A nanobody against a phage gp6-like head-tail connector protein, mutation by mutation

The starting design was a nanobody that sat against a helix of the target, a phage gp6-like head-tail connector protein, with its CDR3 reaching over the neighbouring loop.

Target sequence: MNAIPTDQGMQHLRADDDDRDYVELLLSAAEDSAAQFMNRRFYADPDLLGEAVLDGTAGVDPIVINPSVRAACLLILGSLYSNREDVVVGAGSTELPLGSRSLLTPYRIGMGV

Starting nanobody: QVQLVESGGGSVQAGGSLRLSCAASGSTSGILMLGWFRQAPGKEREGVAALVPSSGRTYYANSVKGRFTVSLDNAKNTVYLQMNSLKPEDTALYYCAAHALEPRPSGIDIQRWYWGQGTQVTVSA

The two are predicted to dock like this:
């Protein structure tokens, strides 16, 4: 389950309701990309964080999603959505949008080694 | 900044009980979650129990459900872990932990995990 509601992604993109499932997929990809960049997992609220910690699935130094991480995910979603015709053809190593990296960098861990 | 101090560890025979305490001090208004973790020799640290102050909800690892109870005394900023029906496999160093917001001058709060020094629990067969 994504930490960002699909409706927020739909609103951000001004997407057609017919694209809801696609937006949900891209939002999941955006959240995975943000988590990978920060080297930490994030959750929608403290209760979901608590569940994940006790399940052993939260990893090192998990957080509750905040406005910076949320904004970064929406920027990544926007990039993925606007490039959907080129995503299949240009698929390779994809760099995060520059604005999203600036929003995520303060929360990044594990930079050494 | 949150400081956490554990107490209440010790040695007990299997089937016994212990109560751990964790006093939180400093900037405690930003705490999102308080909990207990443990690490046995040769094993990774694992979550034991947690409490979310905003909802009042509690969470437990499957291995301790029904035996351990986490609670919070808001007036003292102290979280407790009541451990009943203790087993040798509960032997570990127990850590209090807090996940908390840390306000920044920029206005964008950051989140940090704060840890106590740990208190040893030893359960003999």
């Amino acid at each position: 389950m994504n930490a960002i509601p699909t409706d927020q992604g739909m609103q951000h993109l001004r997407a057609d309701d017919d694209d809801r499932d696609y937006v949900e997929l891209l939002l999941s990809a955006a959240e995975d990309s943000a988590a990978q960049f920060m080297n930490r997992r994030f959750y929608a609220d403290p209760d979901l964080l608590g569940e994940a910690v006790l399940d052993g699935t939260a990893g090192v130094d998990p957080i509750v999603i905040n406005p910076s991480v949320r904004a970064a995910c929406l920027l990544i979603l926007g990039s993925l959505y606007s490039n959907r015709e080129d995503v299949v053809v240009g698929a390779g190593s994809t760099e995060l949008p520059l604005g999203s990296r600036s929003l995520l960098t303060p929360y990044r861990i594990g930079m050494g080694v | 900044q949150v400081q956490l101090v554990e107490s209440g560890g010790g040695s007990v025979q299997a089937g016994g009980s212990l109560r751990l305490s964790c006093a939180a001090s400093g900037s405690t208004s930003g705490i999102l979650m308080l909990g207990w973790f443990r690490q046995a020799p040769g094993k990774e640290r694992e979550g034991v129990a947690a409490l979310v102050p905003s909802s009042g909800r509690t969470y437990y690892a499957n291995s301790v459900k029904g035996r351990f109870t986490v609670s919070l005394d808001n007036a003292k900023n102290t979280v407790y872990l009541q451990m009943n029906s203790l087993k040798p496999e509960d032997t570990a160093l127990y850590y209090c932990a807090a996940h908390a917001l840390e306000p920044r001058p920029s206005g964008i709060d950051i989140q940090r995990w704060y840890w106590g020094q740990g208190t040893q629990v030893t359960v003999s067969a």

Residues are numbered sequentially along each chain, not by an antibody scheme. Every structure here was predicted, and every verdict on binding was computed from those structures rather than measured.

Along the target's helix, Leu32 of CDR1 touched Pro46, and framework Phe37 touched Val53. In CDR2, Val52 covered the target's Pro46 and Asp47, Ser55 and Tyr59 hydrogen-bonded to Asp47, and Tyr59 also lay against Glu51 and Leu54. In CDR3, His99, Gln111 and Trp113 met the target loop from Asp61 to Val64, while Asp109 and Ile110 reached the target's Tyr107. Each round mutated the nanobody that was the current lead, initially this one, and was judged against it.

In round one, tyrosine in place of Leu32 was expected to weaken binding greatly. The leucine had rested against the target's Pro46 and Val64, and with tyrosine no reliable complex emerged. A large ring with a polar tip may fit poorly against that small hydrophobic patch.

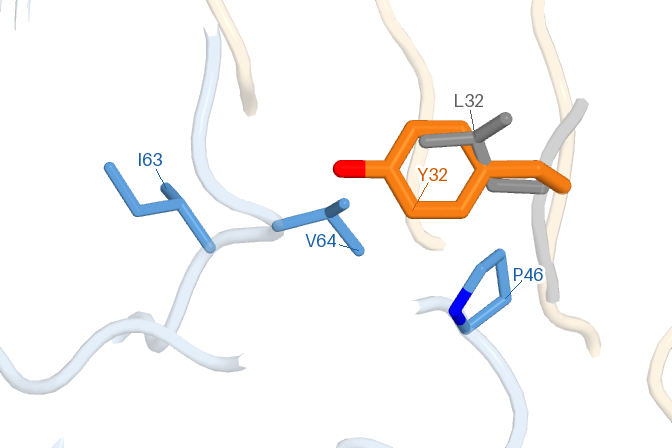
Tyrosine in place of Leu32 near target Pro46, Ile63 and Val64, with the old side chain gray, the new one orange and target residues blue. Throughout, dashed lines are the polar contacts of just the one model drawn; the discussion ignores those that don't recur across predictions.

In round two, leucine in place of Ile108 in CDR3 was expected to leave affinity intact. Isoleucine had grazed the target's Ser68 and Tyr107, and leucine grazed only Ser68. With so little contact, exchanging isomers probably mattered little.

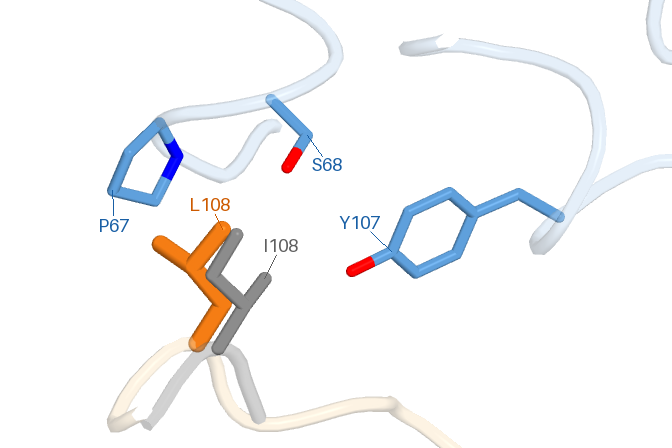
Leucine in place of Ile108, with target Pro67, Ser68 and Tyr107.

Round three put methionine in place of Ser55 and leucine in place of Trp113, which seemed to leave predicted affinity far lower. No dependable pose was found. Methionine lacks the hydroxyl that bonded to the target's Asp47. Tryptophan had covered the target's Val53, Asp61 and Pro62 and donated a hydrogen bond to the Pro62 backbone, which a leucine side chain cannot do. Either mutation could have been responsible.

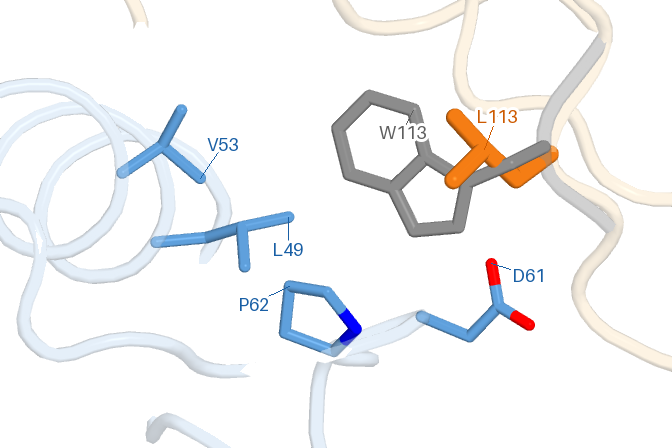
Leucine in place of Trp113, laid onto the earlier pose, with target Leu49, Val53, Asp61 and Pro62.

Per the model, round four's phenylalanine in place of Leu32 probably lowered affinity. The ring still touched the target's Pro46 and Val64, and the nanobody's Met33 gained contact with target Val53. Those contacts do not explain the decline, though a flat ring may suit the patch less well than leucine.

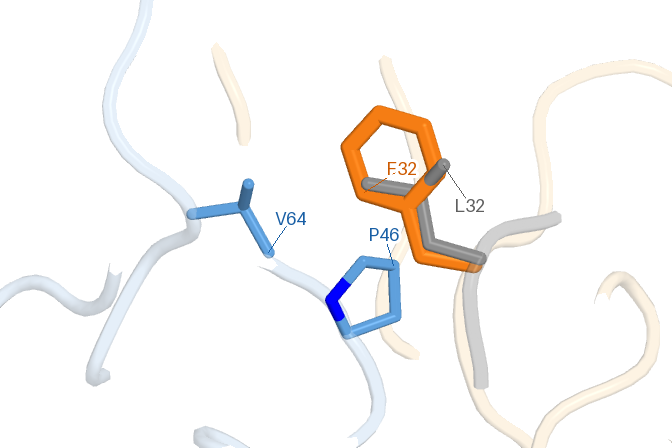
Phenylalanine in place of Leu32, with target Pro46 and Val64.

In round five, the predicted effect of glutamate in place of Leu32 was a reduction in binding. Glutamate kept contact with the target's Pro46 but lost Val64. A carboxylate is costly to strip of water, and these nonpolar neighbours presumably offered nothing in return.

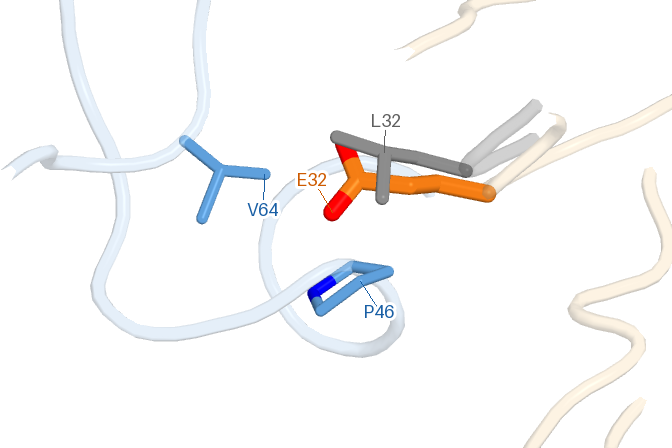
Glutamate in place of Leu32, with target Pro46 and Val64.

In round six, phenylalanine in place of Asp109 and tyrosine in place of Gln111 were expected to weaken binding severely. The backbone of Asp109 had hydrogen-bonded to the target's Tyr107. Gln111 had lain against the target's Ile63 and Val64 and bonded to the Val64 backbone. The variant could not be placed with confidence. Losing that amide was a plausible cause, but the two mutations were not separated.

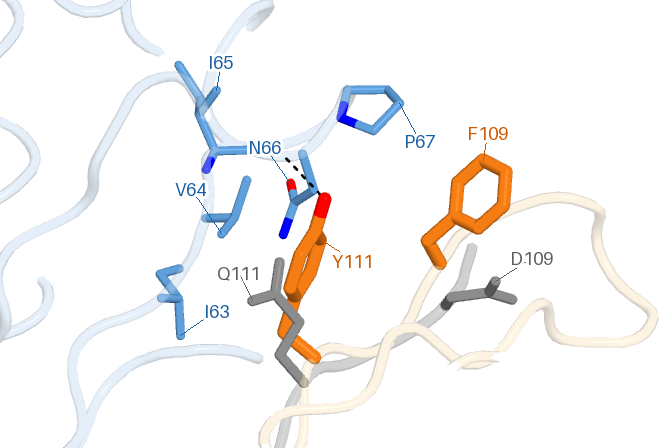
Tyrosine in place of Gln111 and phenylalanine in place of Asp109, with target Ile63, Val64, Asn66 and Pro67.

In round seven, serine in place of Pro105 in CDR3 was expected to leave affinity unchanged. Neither residue made lasting contact with the target, and the loop apparently tolerated losing proline's rigidity.

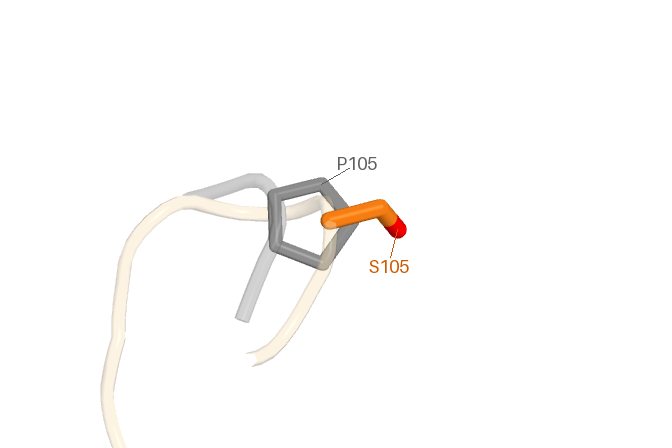
Serine in place of Pro105, with no target residue close enough to draw.

Round eight's isoleucine in place of Asp109 seemed to leave predicted affinity higher, and it became the current lead. The contacts did not show why. The backbone hydrogen bond to the target's Tyr107 gave way to a glancing touch, and Leu32 loosened from target Val64. Removing a charge or adding a beta-branched residue may have favored a useful CDR3 shape.

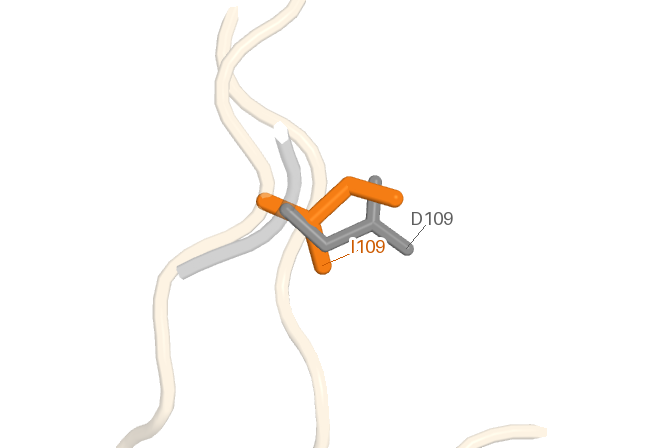
Isoleucine in place of Asp109, with no target residue close enough to draw.

Round nine put valine in place of Ile110 and leucine in place of Trp113, and per the model this probably lowered affinity sharply. No convincing complex formed. Valine shortened the side chain that had rested on the target's Tyr107, and leucine removed the broad ring over target Val53, Asp61 and Pro62. Leu113 was shared with round three, making it the stronger suspect.

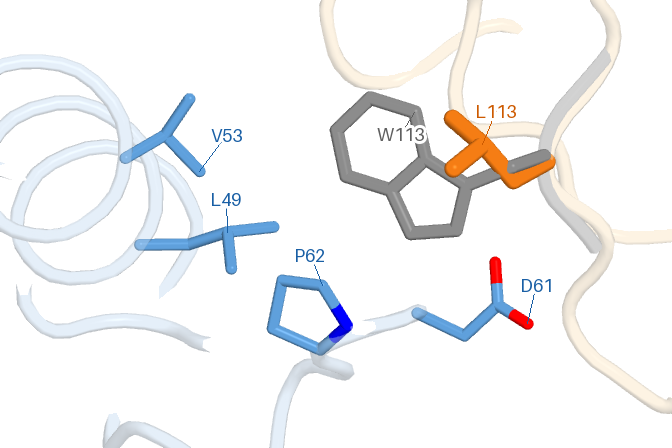
Leucine in place of Trp113, laid onto the earlier pose, with target Leu49, Val53, Asp61 and Pro62.

In round ten, the computed effect of leucine in place of both Val52 and Ile110 was neutral, so neither was kept. Leu52 still covered the target's Pro46 and Asp47, and Leu110 added target Pro106 to its Tyr107 contact. Met33 reached target Leu49, but Ser55 lost its bond to Asp47. Both positions seemed to accept a similar aliphatic side chain.

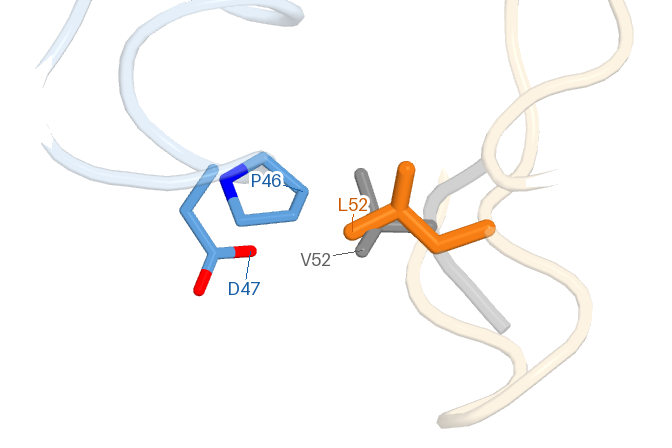
Leucine in place of Val52, with target Pro46 and Asp47.

In round eleven, phenylalanine in place of Leu32 and methionine in place of Arg57 were expected to weaken binding greatly. In the current lead, Leu32 only brushed the target's Pro46 and Val64, and Arg57 of CDR2 only brushed Asp47. The variant had no trustworthy pose. Phe32 had already fared poorly alone, and removing a positive charge near the acidic Asp47 may have added to the cost.

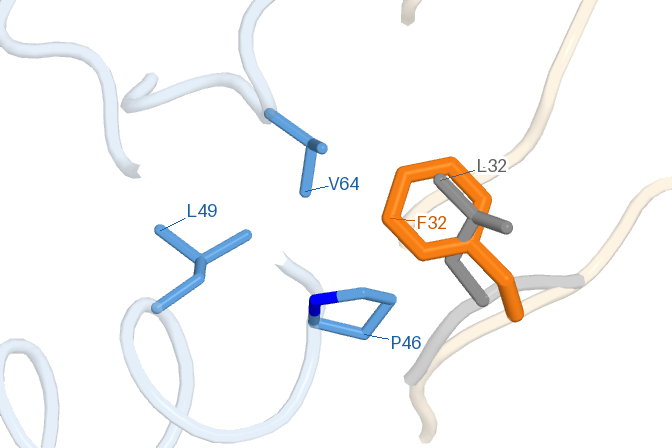
Phenylalanine in place of Leu32, with target Pro46, Leu49 and Val64.

In round twelve, isoleucine in place of Ala50 in CDR2 was expected to leave affinity intact. Alanine had just reached the target's Leu54, whereas isoleucine pressed against Gly50, Val53 and Leu54, and Met33 gained target Leu49 and Gly50. However, Tyr59 lost target Gly50, and Trp113 lost Val53 and Asp61. The extra bulk apparently traded one set of contacts for another.

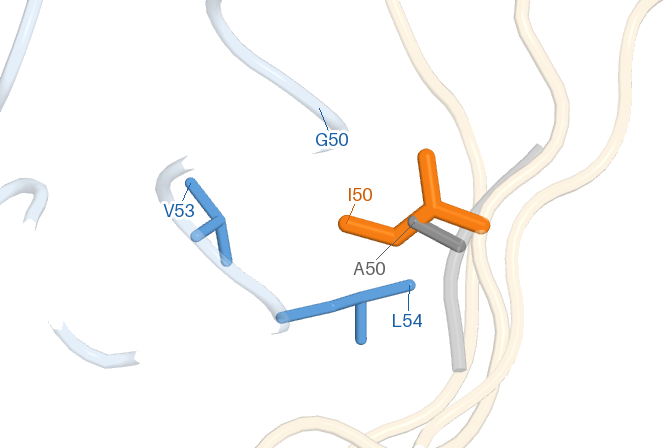
Isoleucine in place of Ala50, with target Gly50, Val53 and Leu54.

Round thirteen put tryptophan in place of Val52 and arginine in place of His99, which seemed to leave predicted affinity much lower. Valine had sat against the target's Pro46 and Asp47, and histidine against Leu49 and Ile63. The model found no settled arrangement for the variant. An oversized ring or a long charged chain beside hydrophobic residues could each explain that.

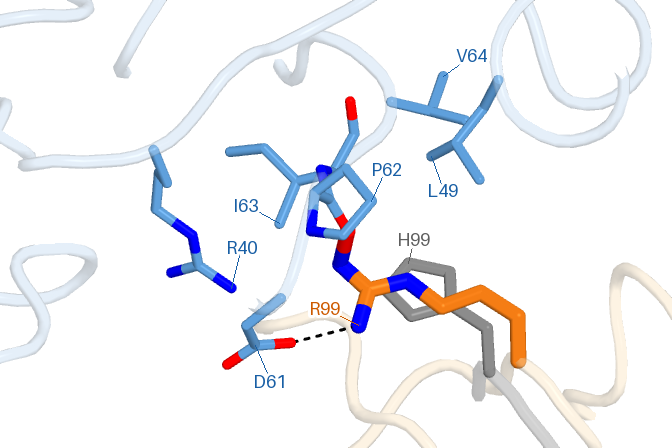
Arginine in place of His99, with target Arg40, Leu49 and the loop from Asp61 to Val64.

Per the model, round fourteen's asparagine in place of Arg57 and valine in place of Ile108 probably did not alter affinity. Asparagine turned a faint contact with the target's Asp47 into packing and a hydrogen bond. Valine kept the contacts with target Pro106 and Tyr107 that Ile108 made in this lead. Leu32 regained target Val64 while Tyr59 lost Gly50. Another bond to Asp47 brought no net gain, and neither mutation was kept.

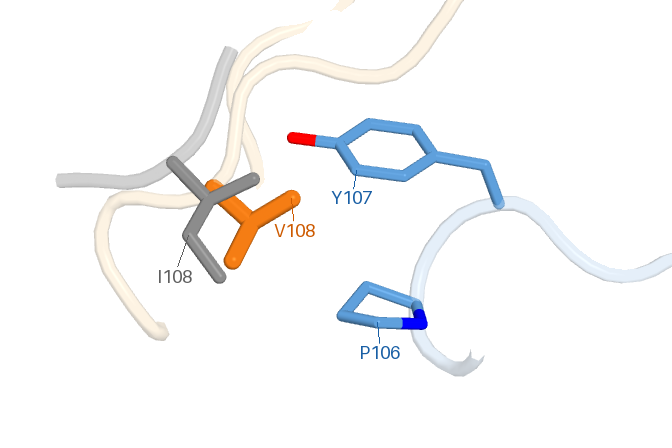
Valine in place of Ile108, with target Pro106 and Tyr107.

In round fifteen, the predicted effect of isoleucine in place of Gln111 and leucine in place of Trp113 was a large reduction in binding. No credible pose remained. Both side chains that had hydrogen-bonded to the target loop's backbone, at Val64 and Pro62, were now pure hydrocarbon, which may have left that loop poorly held.

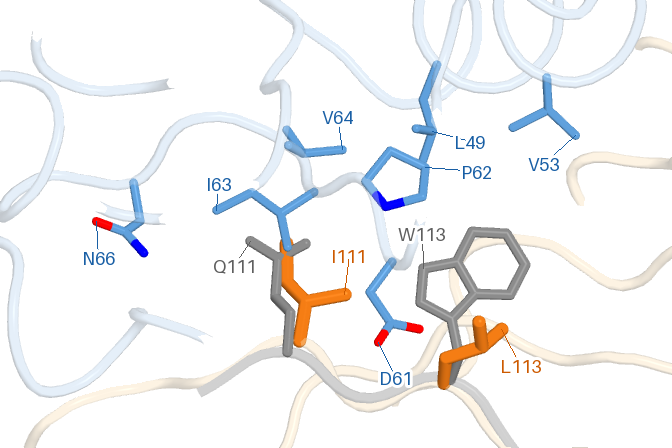
Isoleucine in place of Gln111 and leucine in place of Trp113, laid onto the earlier pose, with target Val53, Pro62, Ile63 and Val64.

In round sixteen, phenylalanine in place of Tyr59 and isoleucine in place of Trp113 were expected to improve binding, and both joined Ile109 in the current lead. Phe59 gave up the hydrogen bond to the target's Asp47 but still lay along Asp47, Gly50, Glu51 and Leu54. Ile113 touched only target Asp61, losing Val53 and Pro62, and His99 lost Ile63. In exchange, Leu32 settled on target Val64, Met33 on Val53 and Arg57 on Asp47. Tryptophan and its hydrogen bond were thus dispensable here, perhaps because the nanobody reseated slightly.

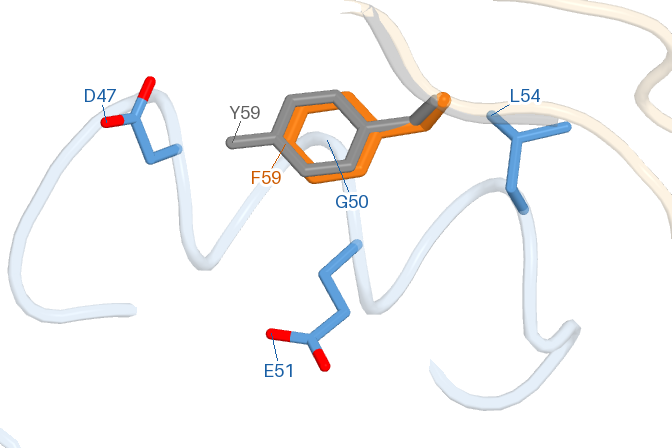
Phenylalanine in place of Tyr59, with target Asp47, Gly50, Glu51 and Leu54.

In round seventeen, tyrosine in place of Phe59 was expected to lower affinity. The hydrogen bond to the target's Asp47 returned, but contact with Gly50 disappeared. This reversal showed that phenylalanine was preferred, at least alongside Ile113. Glycine lets a ring lie close to a helix, and that fit may have been worth more than an exposed hydrogen bond.

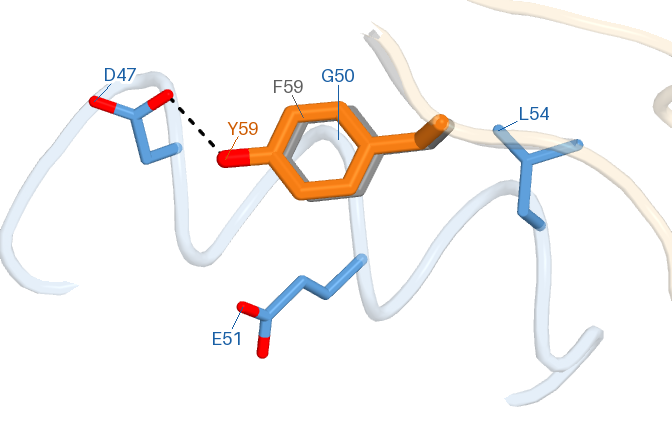
Tyrosine in place of Phe59, with target Asp47, Gly50, Glu51 and Leu54.

Round eighteen put threonine in place of Ser55 and alanine in place of Gln111, which seemed to leave predicted affinity far lower. The complex was no longer confidently modelled. Threonine kept a hydroxyl that might still reach the target's Asp47, but alanine could reproduce neither glutamine's packing on target Ile63 and Val64 nor its bond to the Val64 backbone. That made Ala111 the likelier cause, though it was not tested alone.

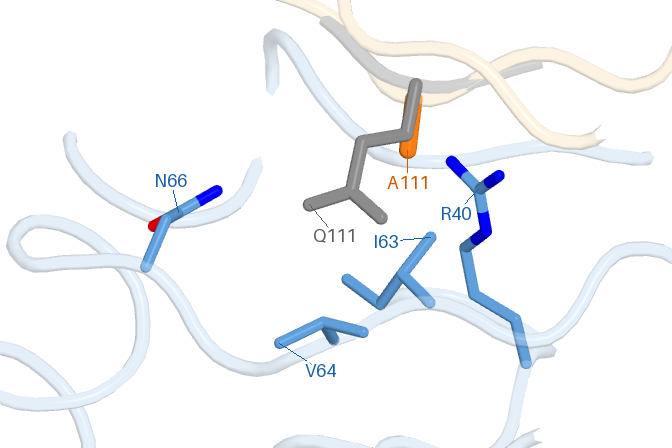
Alanine in place of Gln111, laid onto the earlier pose, with target Arg40, Ile63, Val64 and Asn66.

Round nineteen put tyrosine in place of Phe59 and leucine in place of Ile113, and per the model this probably lowered affinity a great deal. Tyr59 bonded to the target's Asp47 but lost Gly50 and Leu54, while Leu113 lost Asp61 and had no steady partner. Ala50 picked up target Leu54, but Met33 left Val53 and Arg57 left Asp47. Tyrosine alone had cost less, pointing to leucine for the additional drop. Since both isoleucine and tryptophan served at 113, side-chain shape probably mattered more than size.

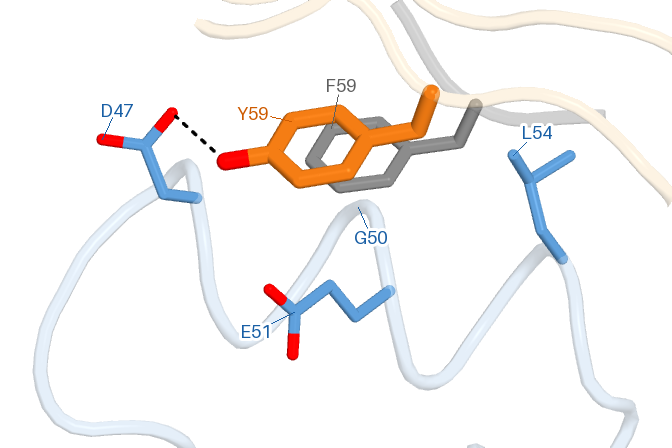
Tyrosine in place of Phe59, with target Asp47, Gly50, Glu51 and Leu54.

The best design overall came from round sixteen, carrying Phe59, Ile109 and Ile113. It was predicted to bind better than the start, with a moderately confident interface.

Final nanobody: QVQLVESGGGSVQAGGSLRLSCAASGSTSGILMLGWFRQAPGKEREGVAALVPSSGRTFYANSVKGRFTVSLDNAKNTVYLQMNSLKPEDTALYYCAAHALEPRPSGIIIQRIYWGQGTQVTVSA

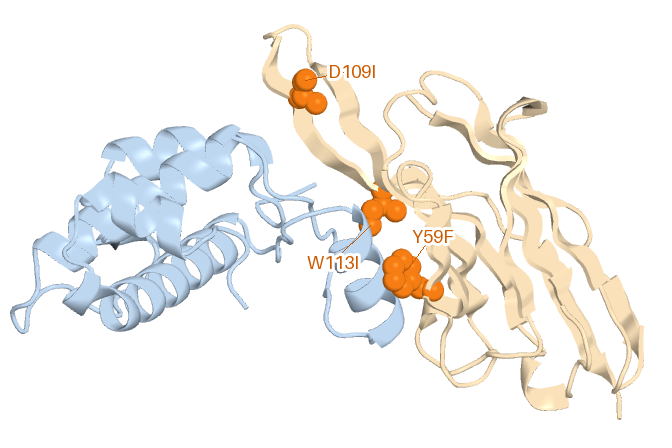
The final complex, with the target pale blue, the nanobody pale orange and the side chains that differ from the start as orange spheres.

Against this target, the predictions favored close, mostly nonpolar coverage of the helix from Pro46 to Leu54. On the nanobody, that meant leucine at 32 rather than a ring or an acid, Met33 and Phe37 against target Val53, a modest aliphatic residue at 52, and phenylalanine rather than tyrosine at 59. Ser55 and Arg57 sat beside the target's Asp47, but extra hydrogen bonds to that residue earned nothing evident.

In CDR3, the predictions favored keeping Gln111, which bonded to the target's Val64 backbone and, through its own backbone, to Arg40. Every variant replacing it fared badly, although each carried a second mutation. They also favored isoleucine over aspartate at 109, and aliphatic residues at 108 and 110 against the target's Pro106 and Tyr107. Position 113 accepted isoleucine or tryptophan, while every variant with leucine there fared far worse. Pairing a bulky ring at 52 with arginine in place of His99 was also disfavored.